Side-chain substitutions in a minibinder against an HTH cro/C1-type domain-containing protein

The target was an HTH cro/C1-type domain-containing protein from Micrococcales.

Target sequence, possibly one domain of the protein: MNEQEQVRLLRERAGLTQRQLAERSGVAQPNIAAYERGSRRPSSKMLERLASAARPRPSVALAAQRSAVEELLRKHHANSARVFGSVARGTDRPGSDLDLLVAFDAAASLFDIAGLGQDLEHLLGVEVDIVSEGGLRPKHARILDEAVPL

Starting minibinder sequence: MSREEEFRRRFYEAAREILRKYYSPEEVRRMLGDGADIEAGLRLRALGGFVDRELPRELQRRYREILEELR

Backbone model:
């Protein structure tokens, strides 16, 4: 798959027009059109920027998939999960990470930490960062202060 | 060895390498054991419930890589 196909594909899979991708990415619409037409070649950094902007908002993805998220939490021995970061503050954008603070129970393993993140990324189409409550240190107090229930 | 068993073995080894970035060799051995019981070594209870913020990202990266290698 060539680079023109990559830009068109990531935009169309997100359900975006060229104008909407331009608005989300901060890349001028004529440049996006040129990338898709093949008259201009995006760098790998530009492709990452466009792909990030084409990702759904994590808050929207969570709302649409609430029950499936809860199922994955149970699968991975998570007693509870809270959001922090941009989702908790209400400032998440397309391309934002989903930051989760997770309380794992005693049956959980390192497979669950890694597997939960992977399964949620697959389900939601966003990057997911897992932080275990047991791993928090005093320097992470801000996470606890801003964390809110799913 | 089944694919699941191979995946578990490779992930155990990766977890040991990642933990060595944060803990002394003696601490890692206490947490994971010597590899005779991979499941016991990977239990979160055995690890004391700690996780540095970067540790889950490193674990997730290796998890994904091993899945692709065994595909």
């Amino acid at each position: 798959m060539n680079e023109q196909e990559q830009v068109r594909l990531l935009r169309e899979r997100a359900g975006l027009t060229q104008r909407q991708l331009a608005e989300r990415s901060g890349v001028a619409q004529p440049n996006i059109a040129a990338y898709e037409r093949g008259s201009r070649r995006p760098s790998s950094k530009m492709l990452e920027r466009l792909a990030s902007a084409a990702r759904p908002r994590p808050s929207v993805a969570l709302a649409a998939q609430r029950s499936a998220v809860e199922e994955l939490l149970r699968k991975h021995h998570a007693n509870s999960a809270r959001v922090f970061g941009s989702v908790a503050r209400g400032t998440d954008r397309p391309g934002s990470d989903l930051d989760l603070l997770v309380a794992f129970d005693a049956a959980a393993s390192l497979f669950d930490i890694a597997g939960l993140g992977q399964d949620l990324e697959h389900l939601l189409g966003v990057e997911v960062d897992i932080v275990s409550e047991g791993g928090l240190r005093p320097k992470h107090a801000r996470i606890l202060d801003e964390a809110v229930p799913l | 060895m089944s694919r699941e068993e191979e995946f578990r073995r490779r992930f155990y080894e990766a977890a040991r390498e990642i933990l060595r970035k944060y803990y002394s060799p003696e601490e890692v051995r206490r947490m994971l054991g010597d590899g005779a019981d991979i499941e016991a070594g990977l239990r979160l209870r055995a690890l004391g419930g700690f996780v540095d913020r970067e540790l889950p990202r490193e674990l997730q990266r290796r998890y994904r890589e091993i899945l692709e290698e065994l595909r």

All structures were generated by modelling, and all effects on binding were predicted from those structures rather than measured.

1. Changing binder tyrosine 63 to alanine ranked lower than the starting design, which remained the reference, meaning the best design so far. The tyrosine, on helix 5, had lain against target Ala114, Gly115 and Gln118, whereas alanine only grazed this helix. Small residues such as alanine and glycine leave a flat surface that a ring can cover, and a methyl group was probably too short to do so.

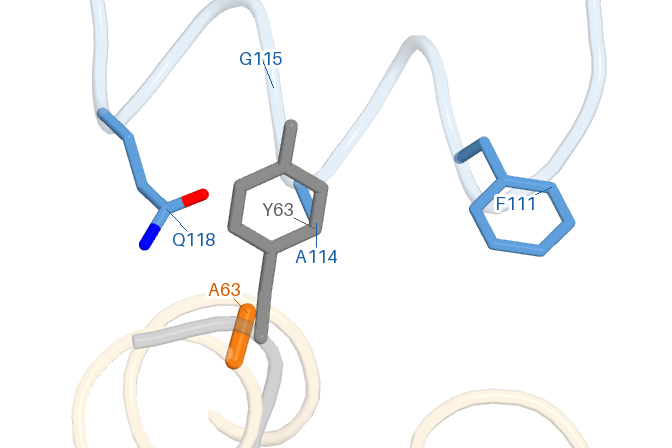
Binder tyrosine 63 (old side chain, gray) to alanine (new, orange), with target Phe111, Ala114, Gly115 and Gln118 in blue. Dashes in these pictures mark polar contacts in a single prediction; only those that persist from model to model count as bonds in the text.

2. The binder substitution arginine 57 to methionine was predicted to be harmful. From helix 5, the arginine had formed a salt bridge with target Asp129, which methionine hardly reached. Methionine is also long and flexible but carries no charge, so the result pointed to the value of the ion pair.

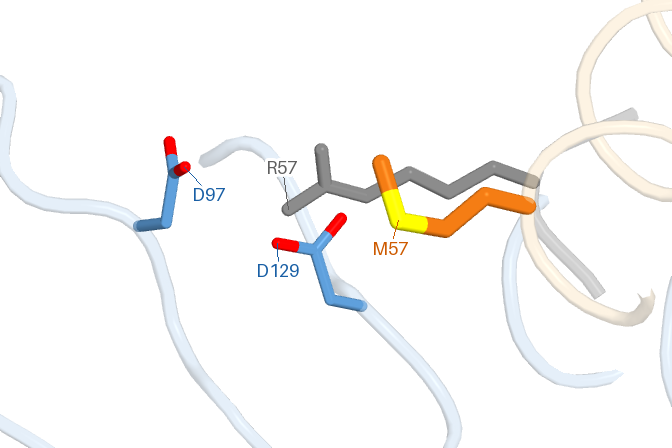
Binder arginine 57 to methionine, with target Asp97 and Asp129.

3. Three binder substitutions, leucine 32 to isoleucine, arginine 53 to isoleucine and proline 56 to isoleucine, strengthened the modelled interaction and were carried forward. Position 32, on helix 2, had no lasting contact in either form. On helix 5, Ile53 kept target Val131 and exchanged target Phe84 for His140, while Ile56 added target Ser132 to the proline's contacts with Ile113 and Ile130. Binder Gln60 switched its hydrogen bond from target Glu121 to the Val128 backbone. Replacing proline may have steadied the helix and improved nonpolar packing, but no substitution was tested alone.

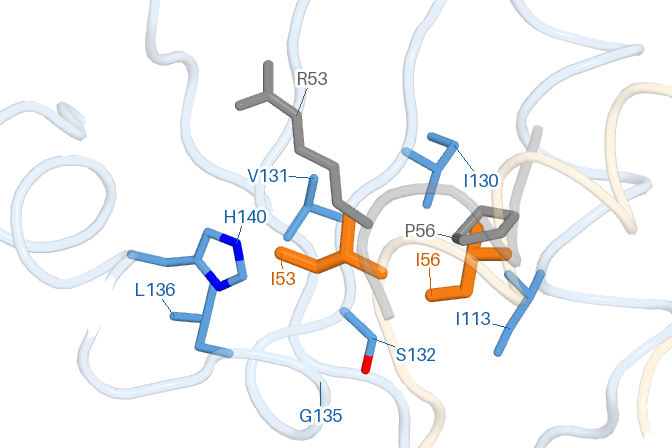
Binder arginine 53 to isoleucine and proline 56 to isoleucine, with target Ile113, Ile130, Val131, Ser132 and His140.

4. With binder leucine 44 changed to alanine, the design ranked below the new reference. The leucine, on helix 4, had nestled against target Phe104, Ala108 and Ile113 and made a main-chain hydrogen bond to Ala108. Alanine made only glancing contacts and lost that bond, and binder Phe11, Ile38 and Glu39 lost contacts at target Leu110 or Phe111. The leucine side chain therefore appeared to help seat the whole binder.

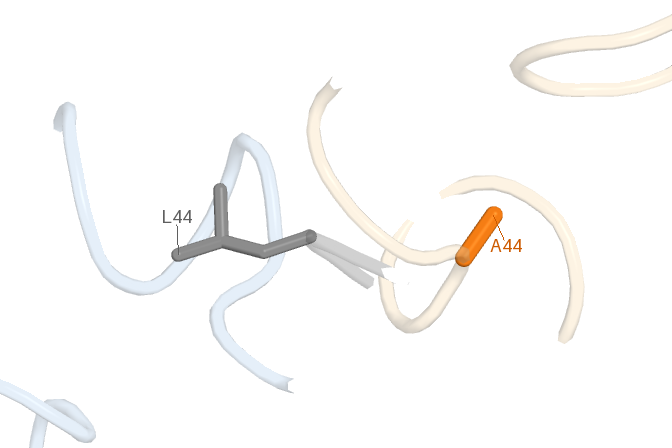
Binder leucine 44 to alanine, with the old binder superimposed on the new pose.

5. The modelled interaction weakened when the binder received leucine 42 to methionine, phenylalanine 50 to tryptophan and isoleucine 53 to tyrosine. Met42, on helix 3, preserved the leucine's contacts with target Leu110 and Phe111. Trp50, on helix 4, lost contact with target Gly134, and Tyr53 retained target Val131 but not His140. The bulkier side chains may have fitted poorly, although their effects could not be separated.

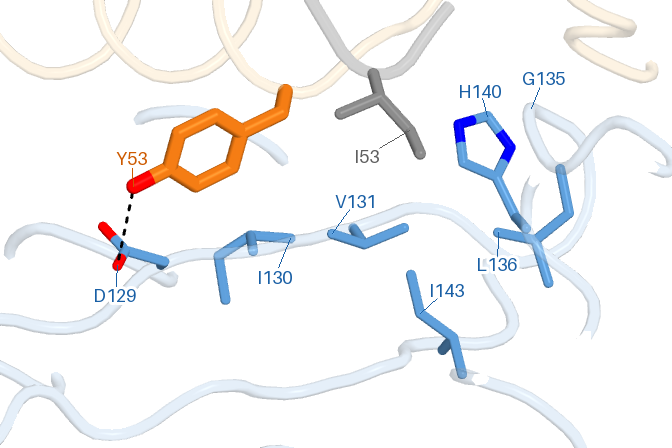
Binder isoleucine 53 to tyrosine, with target Asp129, Val131, His140 and Ile143.

6. Changing binder phenylalanine 11 to methionine was expected to hurt greatly. The ring had reached from helix 1 across target Leu110, Phe111 and Ala114, and methionine kept only Phe111. Because both side chains are nonpolar, this single substitution suggested that the patch needed the breadth and rigidity of the ring as well as its hydrophobicity.

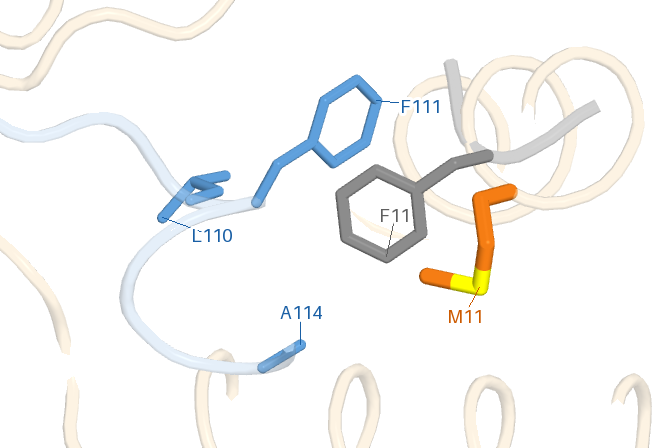
Binder phenylalanine 11 to methionine, with target Leu110, Phe111 and Ala114.

7. A binder combining arginine 43 to glutamine, phenylalanine 50 to tyrosine and arginine 64 to glutamine ranked far lower. Loop residue 43 lost its hydrogen bond to the backbone of target Ala107, and residue 64, on helix 5, lost its salt bridge to target Glu121. Binder Ile38, Glu39 and Leu42 also came away from target Phe111. Together these losses apparently outweighed a new hydrogen bond from Tyr50 to target Arg137.

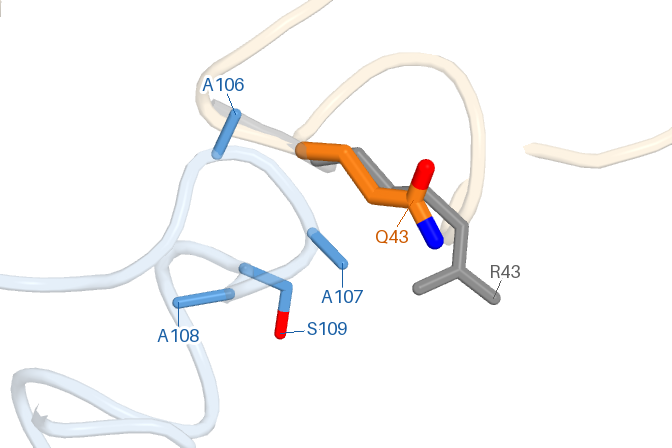
Binder arginine 43 to glutamine, with target Ala106, Ala107, Ala108 and Ser109.

8. The binder substitutions phenylalanine 11 to tryptophan, arginine 43 to serine and arginine 64 to tyrosine were predicted to be very harmful. The variant could not be placed reliably on the target, so its contacts were unknown. Tryptophan may have crowded the patch around target Phe111, and tyrosine could not supply a positive charge to target Glu121, but these explanations remained conjecture.

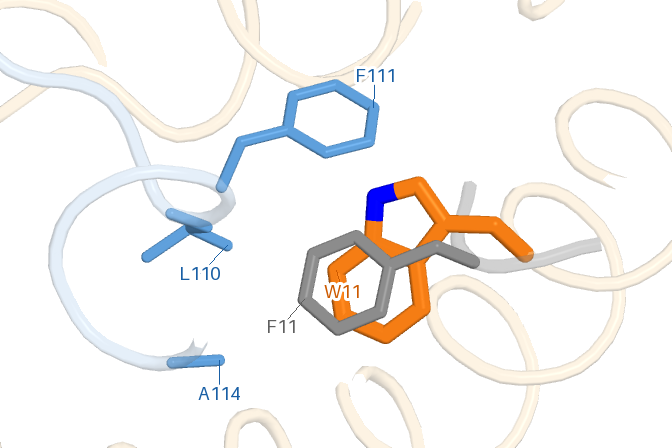
Binder phenylalanine 11 to tryptophan, with the variant superimposed on the earlier pose beside target Leu110, Phe111 and Ala114.

9. Changing binder alanine 15 to serine, arginine 45 to lysine and leucine 47 to glutamine weakened the modelled interaction. Positions 15 and 45 had been only marginally in contact, whereas Leu47, on helix 4, had rested against target Leu110. Gln47 made no lasting contact. Exchanging a leucine for a polar amide beside this nonpolar target residue was the likeliest cost, though it was not isolated.

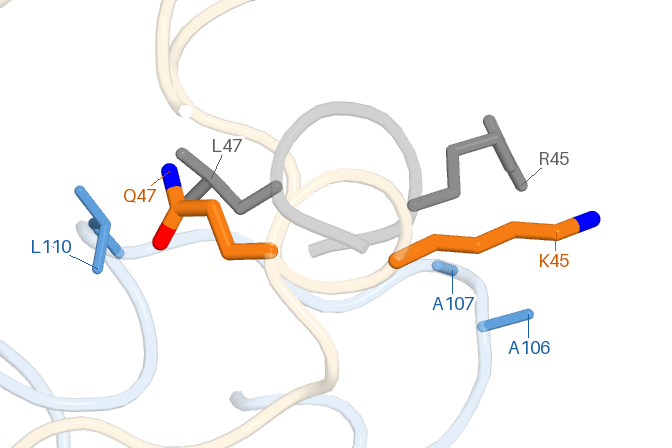
Binder leucine 47 to glutamine and arginine 45 to lysine, with target Ala106, Ala107 and Leu110.

10. The binder carrying leucine 44 to tryptophan ranked lower. Tryptophan kept the packing and main-chain hydrogen bond with target Ala108 but no longer met Phe104 or Ile113, and neighbouring binder Arg43 lost its bond to target Ala107. Taken with the alanine result, this suggested a recess suited to a medium-sized side chain, which a large, flat ring could not fill properly.

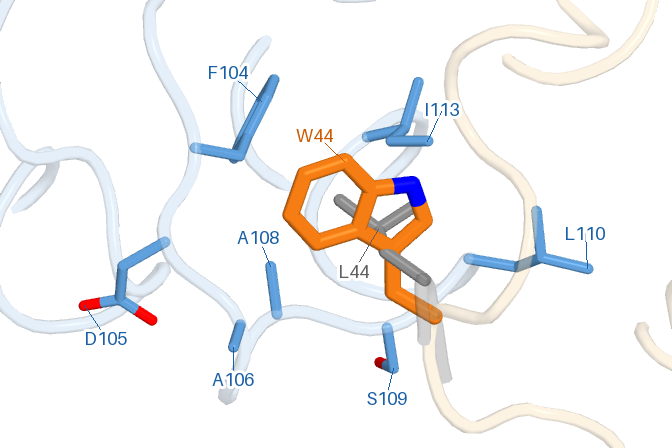
Binder leucine 44 to tryptophan, with target Phe104, Ala108, Ser109 and Ile113.

11. Changing binder glycine 48 to glutamate was expected to help, and this design became the reference. The glycine, on helix 4, had made no persistent contact, while glutamate reached target Gly134. The backbone of binder Gly49 gained a hydrogen bond to target Arg137, and binder Gln60 recovered target Gly117 and Glu121. In exchange, binder Arg43 lost target Ala107 and binder Leu44 lost target Ile113. The benefit may have come from the added reach or from glutamate's greater preference for a helix.

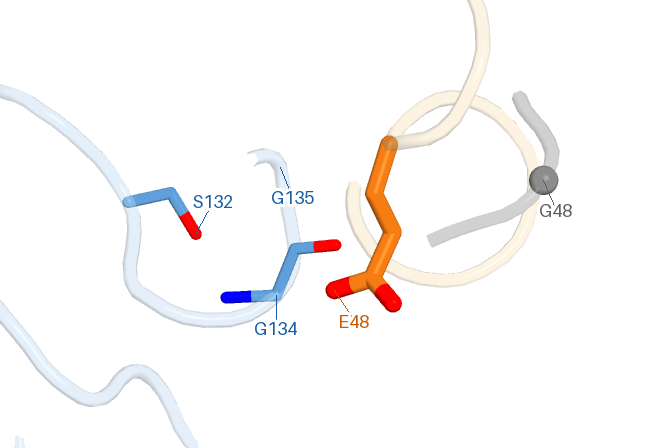
Binder glycine 48 to glutamate, with the old binder superimposed on the new pose beside target Ser132, Gly134 and Gly135.

12. Together, arginine 8 to isoleucine, leucine 44 to methionine and leucine 59 to tryptophan made the binder's modelled interaction much weaker. Ile8, on helix 1, lost target Phe111, and Met44 kept none of the leucine's contacts. Trp59, on helix 5, met target Leu110 and Ala114 and hydrogen-bonded to the Leu110 backbone. Its bulk may have displaced other parts of the binder, but the cause could not be assigned to one substitution.

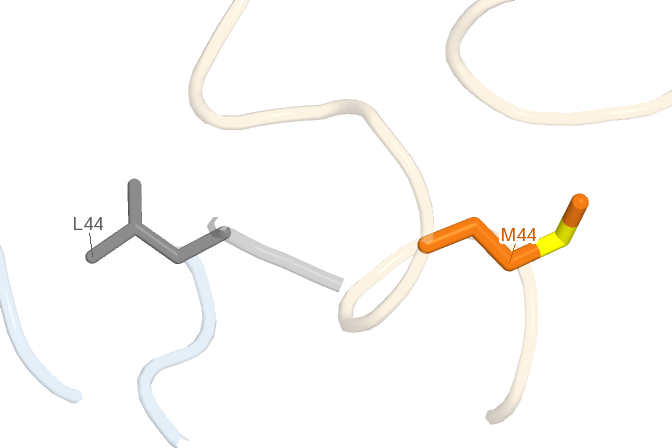
Binder leucine 44 to methionine, with the old binder superimposed on the new pose.

13. A binder with arginine 8 to leucine, arginine 43 to histidine and phenylalanine 50 to methionine ranked far below the reference. Leu8 still met target Phe111, His43 gained a hydrogen bond to the backbone of target Ala107, and position 50 stayed peripheral. These local contacts did not explain so large a fall. Indirect losses may have contributed, since binder Ile38 left target Phe111 and binder Leu44 left target Phe104 and Ser109.

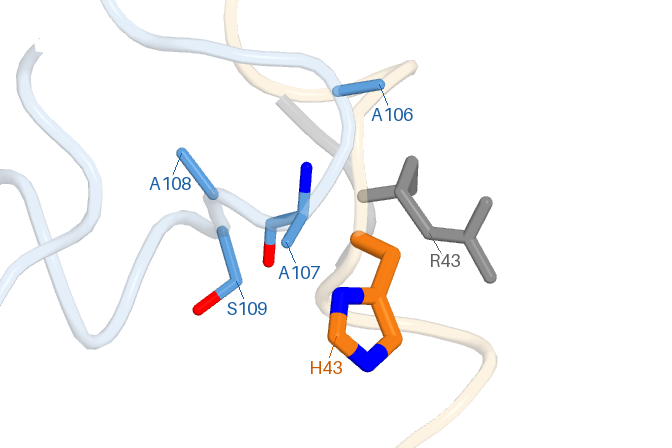
Binder arginine 43 to histidine, with target Ala106, Ala107, Ala108 and Ser109.

14. The binder substitutions arginine 8 to aspartate, isoleucine 38 to glutamine and leucine 67 to serine were predicted to be harmful. Asp8 remained against target Phe111, but Gln38, on helix 3, lost that contact. Ser67 formed a hydrogen bond to target Gln118, while binder Gly49 and Gln60 lost theirs to target Arg137 and Glu121, respectively. A short carboxylate and an amide were plausibly poorer neighbours for the target's ring than arginine and isoleucine had been.

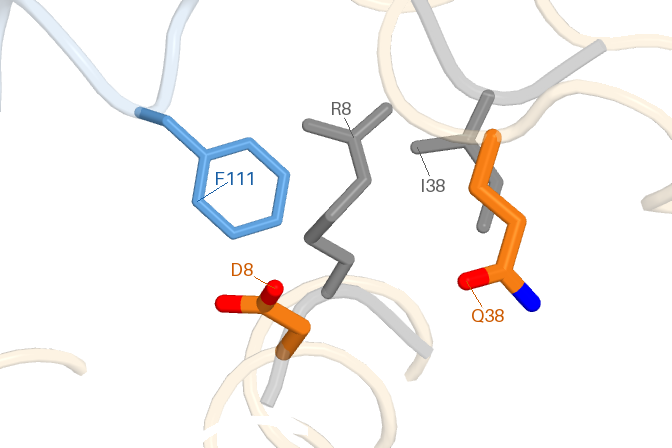
Binder arginine 8 to aspartate and isoleucine 38 to glutamine, with target Phe111.

15. Changing binder tyrosine 23 to phenylalanine, leucine 42 to alanine and aspartate 52 to glutamate greatly weakened the modelled interaction. Loop positions 23 and 52 had little or no contact before or after. Leu42 had covered target Leu110 and Phe111 and made a main-chain hydrogen bond to Leu110, all of which alanine lost. The bond between binder Leu44 and target Ala108 also disappeared, suggesting that side-chain packing had held the two backbones together, although position 42 was not tested alone.

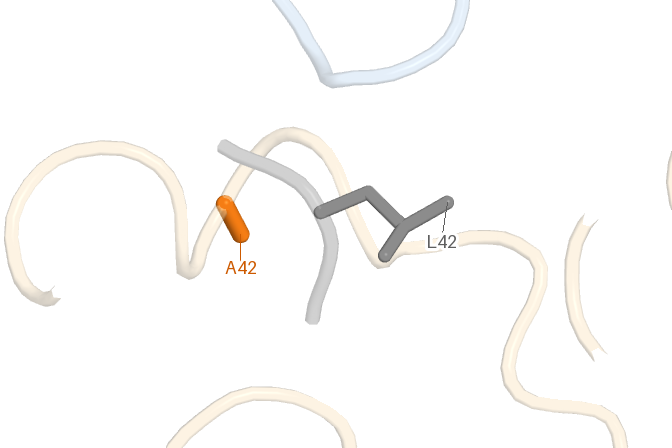
Binder leucine 42 to alanine, with the old binder superimposed on the new pose.

16. A binder combining glycine 49 to lysine, valine 51 to isoleucine and isoleucine 53 to arginine ranked higher and became the reference. Lys49 gave up the backbone hydrogen bond to target Arg137, and loop residue Ile51 only brushed target Leu110. The restored Arg53 lay along target Phe84 and Val131, as at the start, but now also formed salt bridges with target Asp99 and Asp129. Binder Leu44 regained target Ile113, and binder Tyr63 reached target Phe111. Arginine's nonpolar stem and charged tip seemed well matched to its site, though the bridges apparently depended on the surrounding sequence and their contribution was not isolated.

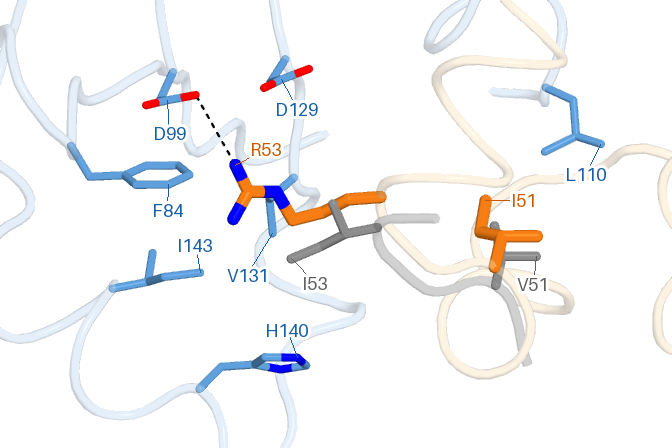
Binder isoleucine 53 to arginine and valine 51 to isoleucine, with target Phe84, Asp99, Leu110, Asp129 and Val131.

17. In the binder, leucine 47 to phenylalanine, glutamine 60 to lysine and glutamate 69 to alanine were together expected to hurt. Phe47 still met target Leu110, and position 69 stayed out of contact. Lys60 kept the hydrogen bond to the backbone of target Val128 and replaced the one to target Glu121 with a salt bridge. Binder Gln60's contact with target Ala114 was lost, as was binder Leu44's with target Ile113, but the contacts offered no clear explanation.

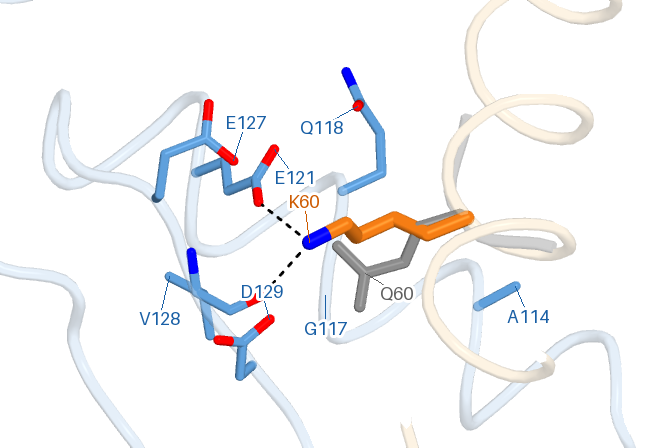
Binder glutamine 60 to lysine, with target Ala114, Gly117, Gln118, Glu121 and Val128.

18. With phenylalanine 7 to leucine, leucine 44 to methionine and arginine 64 to glutamine, the binder ranked far lower. Leu7, on helix 1, still touched target Phe111, and this time Met44 reproduced the leucine's contacts. Gln64 lost the salt bridge to target Glu121, and binder Ile38 and Leu42 lost their packing on the target's Leu110 and Phe111 patch. Every design that removed Arg64 had fallen sharply, which implicated the bridge, although other substitutions were always present.

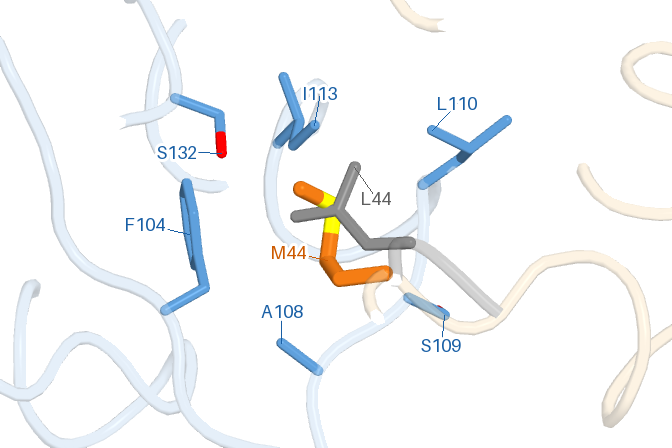
Binder leucine 44 to methionine, with target Phe104, Ala108, Ser109 and Ile113.

19. Changing binder tyrosine 63 to histidine was predicted to be harmless, ranking about level with the reference, which was retained. Histidine stayed against target Ala114 and Gly115 while giving up Phe111 and Gln118. Since alanine had ranked lower in the starting background, covering the flat part of the target helix with a ring seemed to matter more than the tyrosine's full reach.

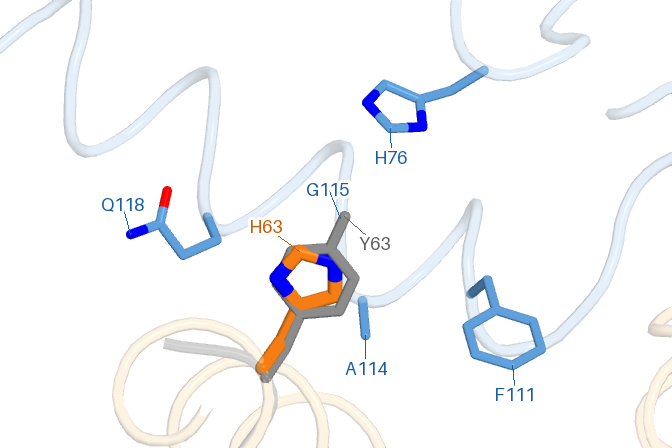
Binder tyrosine 63 to histidine, with target Phe111, Ala114, Gly115 and Gln118.

Design 16 was the best overall. It ranked far above the start, and its interface was predicted with confidence. It carried leucine 32 to isoleucine, glycine 48 to glutamate, glycine 49 to lysine, valine 51 to isoleucine and proline 56 to isoleucine, with position 53 returned to arginine.

Final minibinder sequence: MSREEEFRRRFYEAAREILRKYYSPEEVRRMIGDGADIEAGLRLRALEKFIDRELIRELQRRYREILEELR

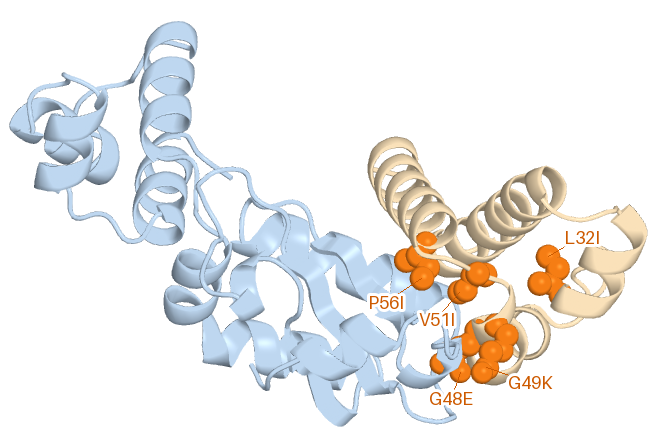
The final complex, with the target in pale blue, the binder in pale orange and the side chains that differ from the start as orange spheres.

The predictions favored a binder that enclosed target Leu110 and Phe111 with nonpolar side chains: Phe7, Phe11, Ile38, Leu42, Leu47 and Leu59, assisted by Arg8. Single substitutions gave the clearest support for phenylalanine at binder position 11, a leucine-sized side chain at 44, a ring at 63 and glutamate over glycine at 48. Binder Leu42 and Leu44 also tied the backbones together through hydrogen bonds, and Ile56 rested on target Ile113.

Around this core, the predictions favored binder arginines facing the target's acidic residues: Arg53 toward Asp99 and Asp129, Arg57 toward Asp129 and Arg64 toward Glu121, with only Arg57 tested alone. They argued against neutralizing positions 57 and 64, trimming core residues to alanine, making them polar or enlarging them to tryptophan. An added hydrogen bond or salt bridge often brought no predicted gain when packing was lost elsewhere.